User: How does a nanobody grip a surface where leucine, valine and alanine lie among polar glutamine, serine and glutamate side chains? My target is a DUF305 domain-containing protein from Caenibius.

Target sequence: MNCTPVRPAFISLTLLAGLTACTSTSDRYPSLAIRDAERAYASGAFDSHPTPPPAPVELSAALVQKLSQLQGQAQQAHHAFLAAAPRTRTLVNSARGSAIASDSWVAAQIGISGLEAHRNRAMVAMADLDALLLQTEIEGGAREAVQQAHTAVDSMIHEEDSVLSSLKGQLQQ

Starting nanobody: QVQLVESGGGLVQAGGSLRLSCAASGSLSSSSIMGWYRQAPGKQRELVAAIASNGFTAYADSVKGRFTLSRDNAKNTVYLQMNSLKPEDTAVYYCNVLDEGSYWGQGTQVTVSS

The predicted pose of the binder on its target:
Amino acid sequence: MNCTPVRPAFISLTLLAGLTACTSTSDRYPSLAIRDAERAYASGAFDSHPTPPPAPVELSAALVQKLSQLQGQAQQAHHAFLAAAPRTRTLVNSARGSAIASDSWVAAQIGISGLEAHRNRAMVAMADLDALLLQTEIEGGAREAVQQAHTAVDSMIHEEDSVLSSLKGQLQQ
Amino acid sequence: QVQLVESGGGLVQAGGSLRLSCAASGSLSSSSIMGWYRQAPGKQRELVAAIASNGFTAYADSVKGRFTLSRDNAKNTVYLQMNSLKPEDTAVYYCNVLDEGSYWGQGTQVTVSS
């Protein structure tokens, strides 16, 4: 299931004209937190009790600990992916043109599946970072740190997808 | 790659103070977070305190009011002033930097005797 690796848009309410890849599962809901904040600020008629603005920004200890965990998880997965890629590339080269289910074709597929397993661990971290970006209580330096982490992991996954696409293409020739 | 140099650990009696420092090599982004974690034997590593480049801080409940974290952005250095130390503060203290990745120091031992 590779429909989640989208480049994160900025914190924007950017209009998604022409985009096809921005839907997600339970983590794919539009930012409900942003929508709630917009309703609080915009609606005098529907909300006679003005919602206090979110508290001034401070770092959440839980958020900092979660970011460290998620970036570390993605880092470890990415390093494992890069470490295994040369051997998988050798297996794919040796299997080019082989019959489906031949020994060499199976070895190459096992190598590719191993790379996909590493990528999937990074994608788990990405899903959690997506969820953090939807929270309206994240402000200031903490919001920037979440966005930076998301961008960094997205870049790792993009590199991994490029490698996987190339290897799968070579094996089908 | 970020490398971290920690200093300031040691042995101290309960009620005493220590000051830890951690200097990061290289350039850190404006969204980096520096801080300290600790791990006592047989326990999970836990956040002690963290500080963003804009000065915003987080503290574990167990250290609030006793520990103060500060950051010098020009030197990429973070300082943890630990006052009113208790035996339960005994742990290995690890510097952590979150900046395009999560990077850790080797740890420095803090031992608080009764």

Model: It has to cover the nonpolar groups while leaving their polar neighbours with hydrogen-bond partners or water. Here the target presents Leu59 on a loop, Ala61 through Gln75 along one helical stretch, and Glu144, Ala145 and Gln148 along another. All structures and outcomes here are computed, with binding judged from predicted interfaces rather than measured.

User: What does changing threonine 57 to isoleucine in CDR2 do?

Model: It leaves predicted binding about the same, so the starting design remains the baseline, the best design so far. The binder's Thr57 makes a backbone-to-backbone hydrogen bond with target Leu59. Isoleucine keeps it and also pairs with the backbone of target Val57. Such bonds need no particular side chain, which may explain the tolerance.

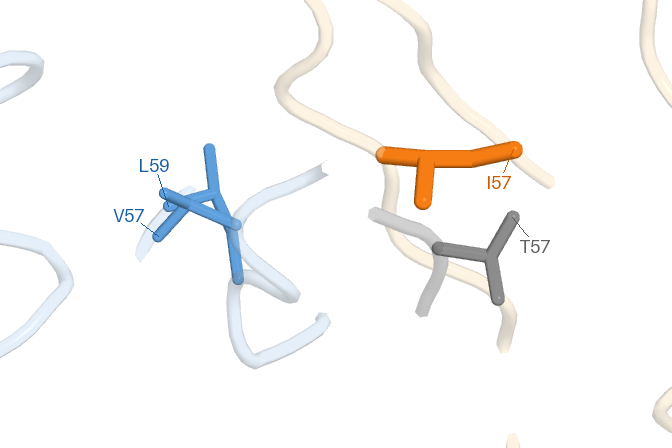
Threonine 57 to isoleucine, with the old side chain gray, the new one orange, and target Val57 and Leu59 blue. Here and below, any dashes link polar atoms that lie close in one sampled model; only those that persist from model to model count as bonds in the text.

User: How about alanine 50 to glycine and isoleucine 51 to alanine in CDR2, with serine 102 to lysine in CDR3?

Model: This variant is far less likely to bind, by the model. In the baseline, Ala50 rests against target Val64, Ile51 grazes Leu59, and Ser102 hydrogen-bonds to target Ser68 and, through backbone, Gln75. The variant has no reliable predicted placement, and the loss cannot be assigned to any one substitution.

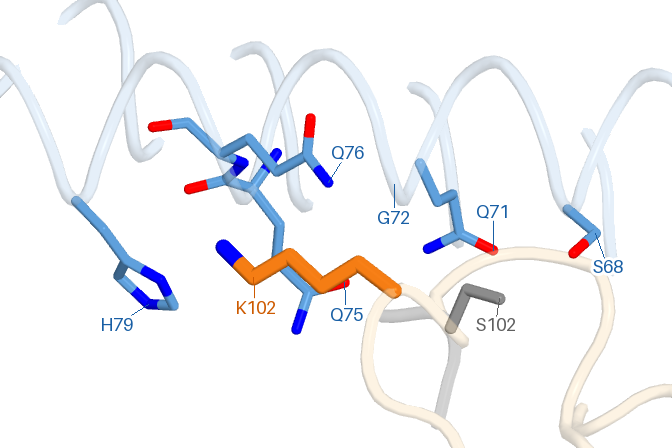
Serine 102 to lysine, overlaid on the baseline pose near target Ser68, Gln71, Gly72 and Gln75.

User: And serine 102 to tryptophan alone?

Model: That is expected to hurt badly. Serine's small hydroxyl suits a close approach to target Ser68. A bulky indole probably cannot fit against that helix, though the model settles on no dependable arrangement.

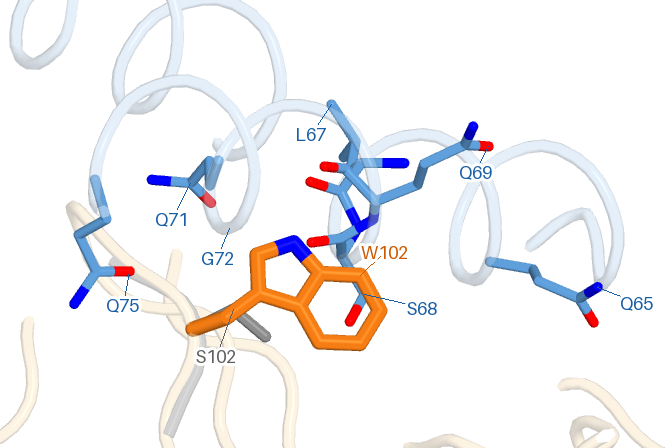
Serine 102 to tryptophan, overlaid on the baseline pose beside target Ser68, Gly72 and Gln75.

User: In CDR1, what about serine 31 to glutamine?

Model: Binding becomes less likely, by the model. Ser31 lies against target Glu144 and Gln148. Glutamine stays on Gln148 and adds a backbone hydrogen bond there, but gives up Glu144. The longer side chain may fit less well despite the added bond.

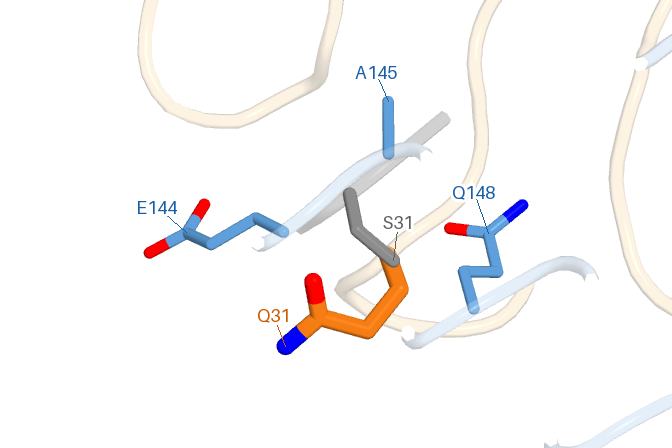
Serine 31 to glutamine, with target Glu144, Ala145 and Gln148.

User: What happens with alanine 52 to phenylalanine in CDR2?

Model: The substitution is expected to hurt. Alanine's methyl group touches target Leu59, and a phenyl ring may need more room than that spot offers. Its own contacts are too uncertain to describe.

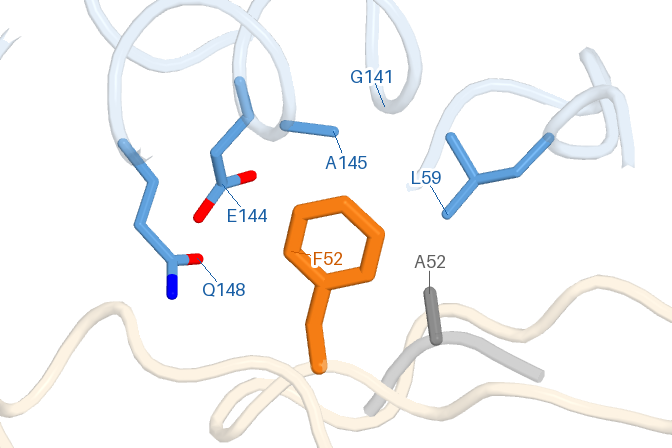
Alanine 52 to phenylalanine, with target Leu59, Gly141, Glu144 and Ala145.

User: Suppose we combine alanine 52 to asparagine, threonine 57 to isoleucine and, in CDR3, leucine 98 to isoleucine?

Model: The model makes this combination much less likely to bind. In the baseline, Ala52 and the Thr57 backbone meet target Leu59, while Leu98 sits on target Leu67 and Ser68. No trustworthy pose emerges for the variant. Ile57 is tolerated alone, so suspicion falls on the other substitutions or on their combination.

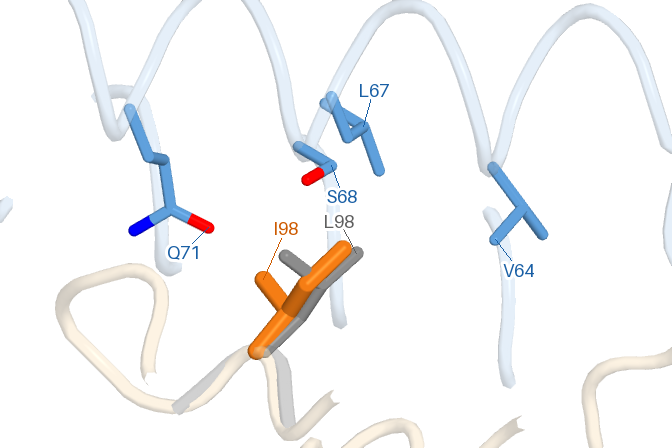
Leucine 98 to isoleucine, overlaid on the baseline pose by target Val64, Leu67, Ser68 and Gln71.

User: How does serine 31 to threonine fare?

Model: It is less likely to bind, by the model. Threonine keeps the hydroxyl but adds a methyl near the backbone, which might crowd target Glu144 and Gln148 where serine fits. The predicted placement is too unsure to confirm that.

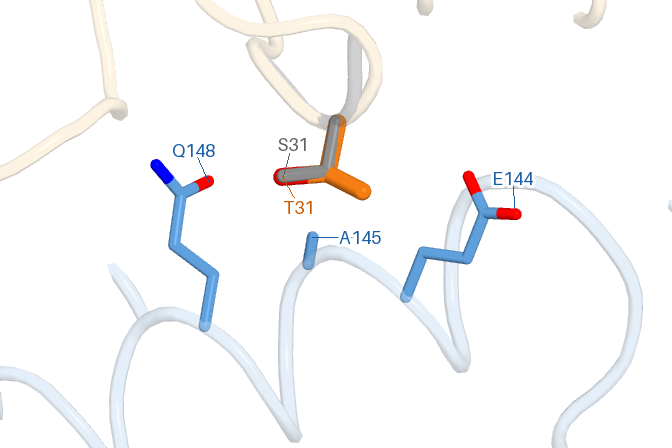
Serine 31 to threonine, overlaid on the baseline pose near target Glu144, Ala145 and Gln148.

User: And serine 31 to arginine?

Model: This too is expected to hurt. Arginine could in principle pair with target Glu144, which serine touches, but no reliable pose supports such a salt bridge. As with glutamine and threonine, added size is a plausible cause.

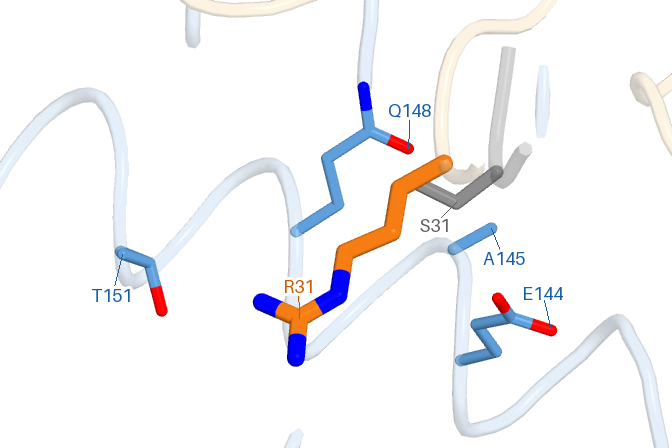
Serine 31 to arginine, with target Glu144, Ala145, Gln148 and Thr151.

User: What about isoleucine 33 to phenylalanine, also in CDR1?

Model: The modelled chance of binding falls, so the starting design is still the baseline. Ile33 nestles among target Leu59, Val64 and Ala145. Phenylalanine is also nonpolar, but its flat ring may match this patch less well than a branched chain. Where it would sit is unresolved.

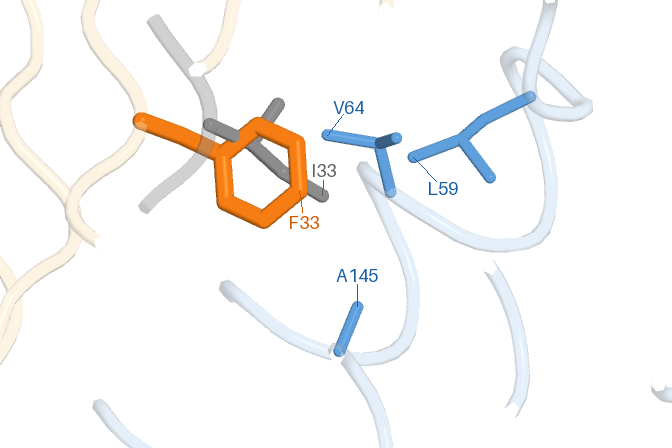
Isoleucine 33 to phenylalanine, with target Leu59, Val64 and Ala145.

User: What comes of serine 31 to glycine, threonine 57 to isoleucine and, in CDR3, glutamate 100 to aspartate?

Model: Together they are expected to help, and all three enter the baseline. Gly31 only brushes target Glu144, Ala145 and Gln148, while Ile57 keeps the backbone bond to Leu59. Where Glu100 leans on target Gln148, the shorter Asp100 just skims it, along with Gln71, Ala152 and Met156.

Elsewhere, binder Ser30 gains a hydrogen bond to target Glu144. Binder Tyr37 loses its contact with target Gln65, Leu47 its backbone bond to that residue, and Asp99 a hydrogen bond to Gln148. These contacts do not clearly explain the gain. Smaller side chains may ease crowding around Gln148, but no single substitution can take the credit.

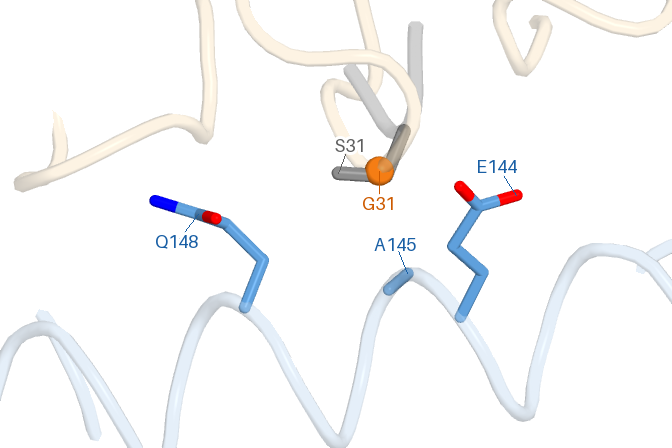
Serine 31 to glycine, with target Glu144, Ala145 and Gln148.

User: From there, what does phenylalanine 56 to serine in CDR2 do?

Model: It makes binding more likely, by the model, and is carried forward. Phe56 lies against target Val57, Gly140 and Gly141, whereas serine sits against Leu59. Binder Ile57 loses its backbone bond to Leu59, so that bond appears dispensable. Removing the ring may let CDR2 settle more comfortably against the target's loops.

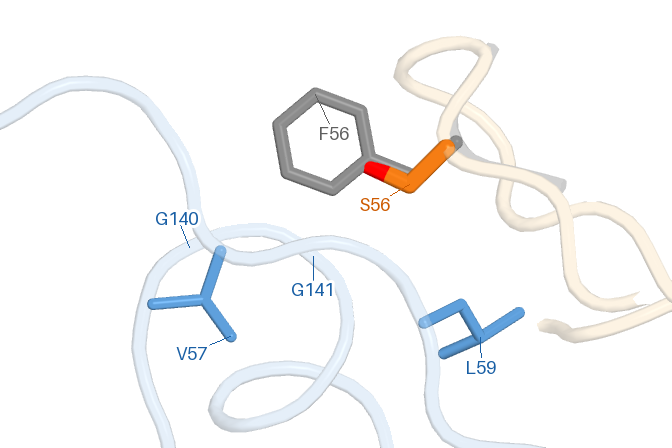
Phenylalanine 56 to serine, with target Val57, Leu59, Gly140 and Gly141.

User: And leucine 98 to isoleucine by itself?

Model: The expected effect is neutral, and the baseline keeps leucine. Isoleucine retains target Leu67 and Ser68 and also reaches Val64, while binder Ser102 gains a hydrogen bond and close contact with Ser68. Either aliphatic isomer seems to serve in this background.

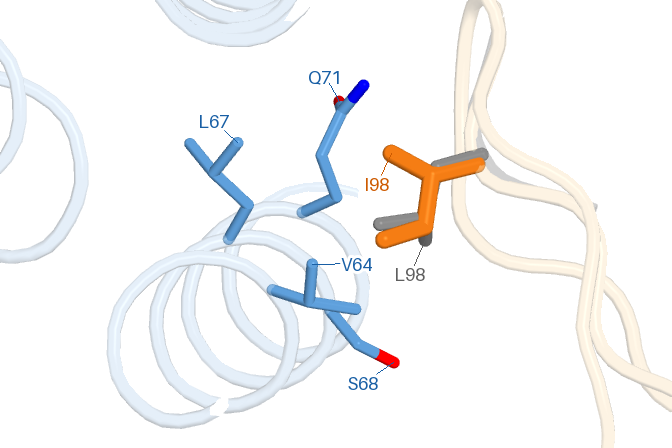
Leucine 98 to isoleucine, with target Val64, Leu67, Ser68 and Gln71.

User: How about isoleucine 33 to tyrosine?

Model: By the model, this variant is less likely to bind. The baseline's Ile33 touches target Val64 and Ala145, and tyrosine trades Val64 for Leu59. Binder Ala50 also leaves Val64, and Ser30 and Asp99 lose hydrogen bonds to the target. New backbone bonds from binder Ile57 and a salt bridge between binder Lys64 and target Glu58 do not compensate. As with phenylalanine, a ring seems the wrong shape here.

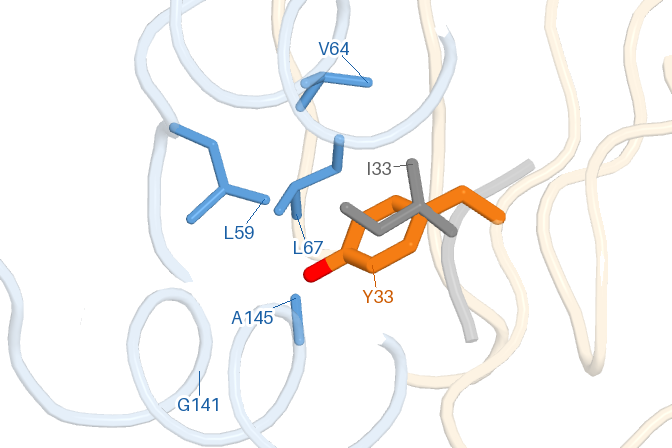
Isoleucine 33 to tyrosine, with target Leu59, Val64 and Ala145.

User: What about leucine 98 to phenylalanine?

Model: It is expected to hurt a great deal. The ring keeps target Leu67 and Ser68 and extends to Gln71 and Ala149, but binder Ile33 comes off target Val64 and Ser102 loses its backbone bond to Gln75. The extra bulk may wedge the neighbouring surfaces apart.

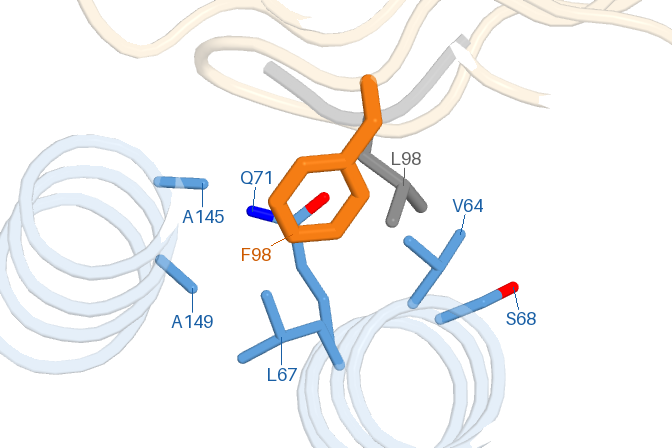
Leucine 98 to phenylalanine, with target Leu67, Ser68, Gln71 and Ala149.

User: And glycine 31 to histidine?

Model: Predicted binding becomes less likely. Histidine presses on target Glu144 and Gln148, which glycine hardly reaches, and hydrogen-bonds to Glu144. Binder Asp99 regains its bond to Gln148, while Ser30 loses its own to Glu144. Again this position seems to prefer a small residue, even when a larger one adds contacts.

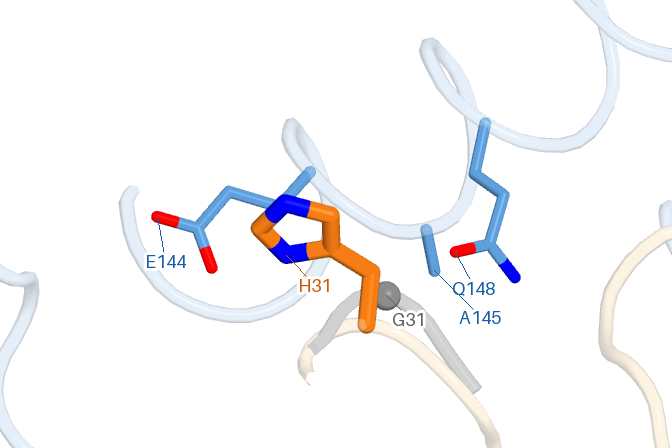
Glycine 31 to histidine, with target Glu144, Ala145 and Gln148.

User: What does alanine 58 to tyrosine in CDR2 do?

Model: It is expected to help, and it joins the baseline. Both residues lie against target Leu59, Ser60 and Ala61, but the ring probably covers more of this junction between loop and helix. Binder Ser102 gains a hydrogen bond to target Ser68, Asp99 exchanges its backbone bond to Gln148 for a side-chain one, and Ser30 loses its bond to Glu144.

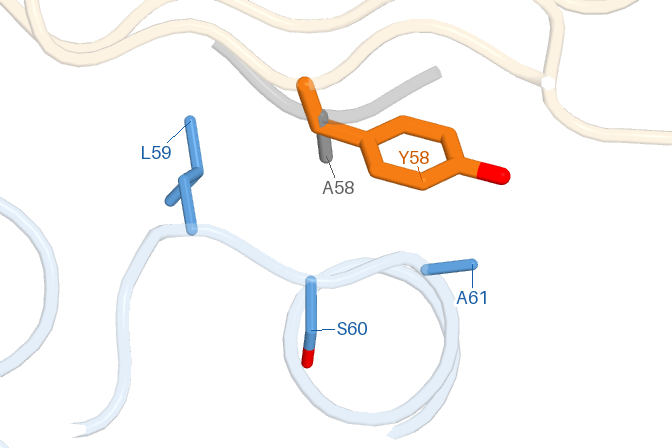
Alanine 58 to tyrosine, with target Leu59, Ser60 and Ala61.

User: Which design is best overall, and what does this target want?

Model: The best carries Gly31, Ser56, Ile57, Tyr58 and Asp100. By the model it is far more likely to bind than the starting nanobody, and its interface is predicted with confidence.

Final nanobody: QVQLVESGGGLVQAGGSLRLSCAASGSLSSGSIMGWYRQAPGKQRELVAAIASNGSIYYADSVKGRFTLSRDNAKNTVYLQMNSLKPEDTAVYYCNVLDDGSYWGQGTQVTVSS

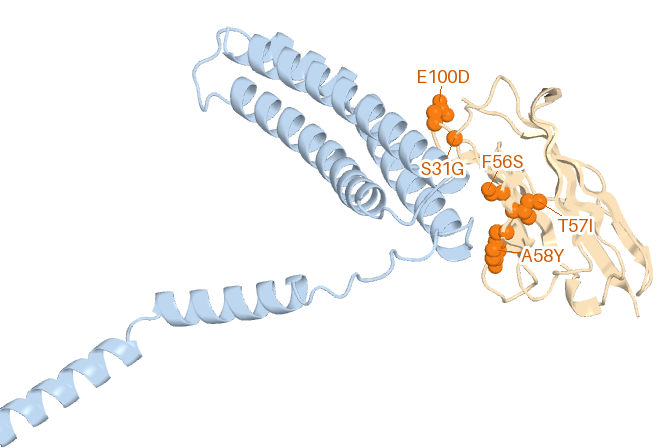
The final complex, with the target pale blue, the binder pale orange and side chains that differ from the start as orange spheres.

The predictions favor a nonpolar centre, with binder Ile33, Leu47 and Ala50 around target Val64, and leucine or isoleucine at binder position 98 against target Leu67 and Ser68. Beside it, they favor serine over phenylalanine at 56 and tyrosine over alanine at 58, both meeting target Leu59. Polar contacts complete the interface: binder Asp99 bonds to target Gln71 and Gln148, the small Ser102 bonds to Ser68 and Gln75, and framework Tyr37 rests on Gln65.

They also favor keeping binder positions 31 and 52 small, and avoiding aromatic rings at 33 and 98 and bulk at 102. Ile57 appears neutral alone, and Gly31 and Asp100 improve on the starting residues only as part of a combination, as far as these variants show. Overall, the predictions favor side chains that fit the available space over those that merely touch more of the target.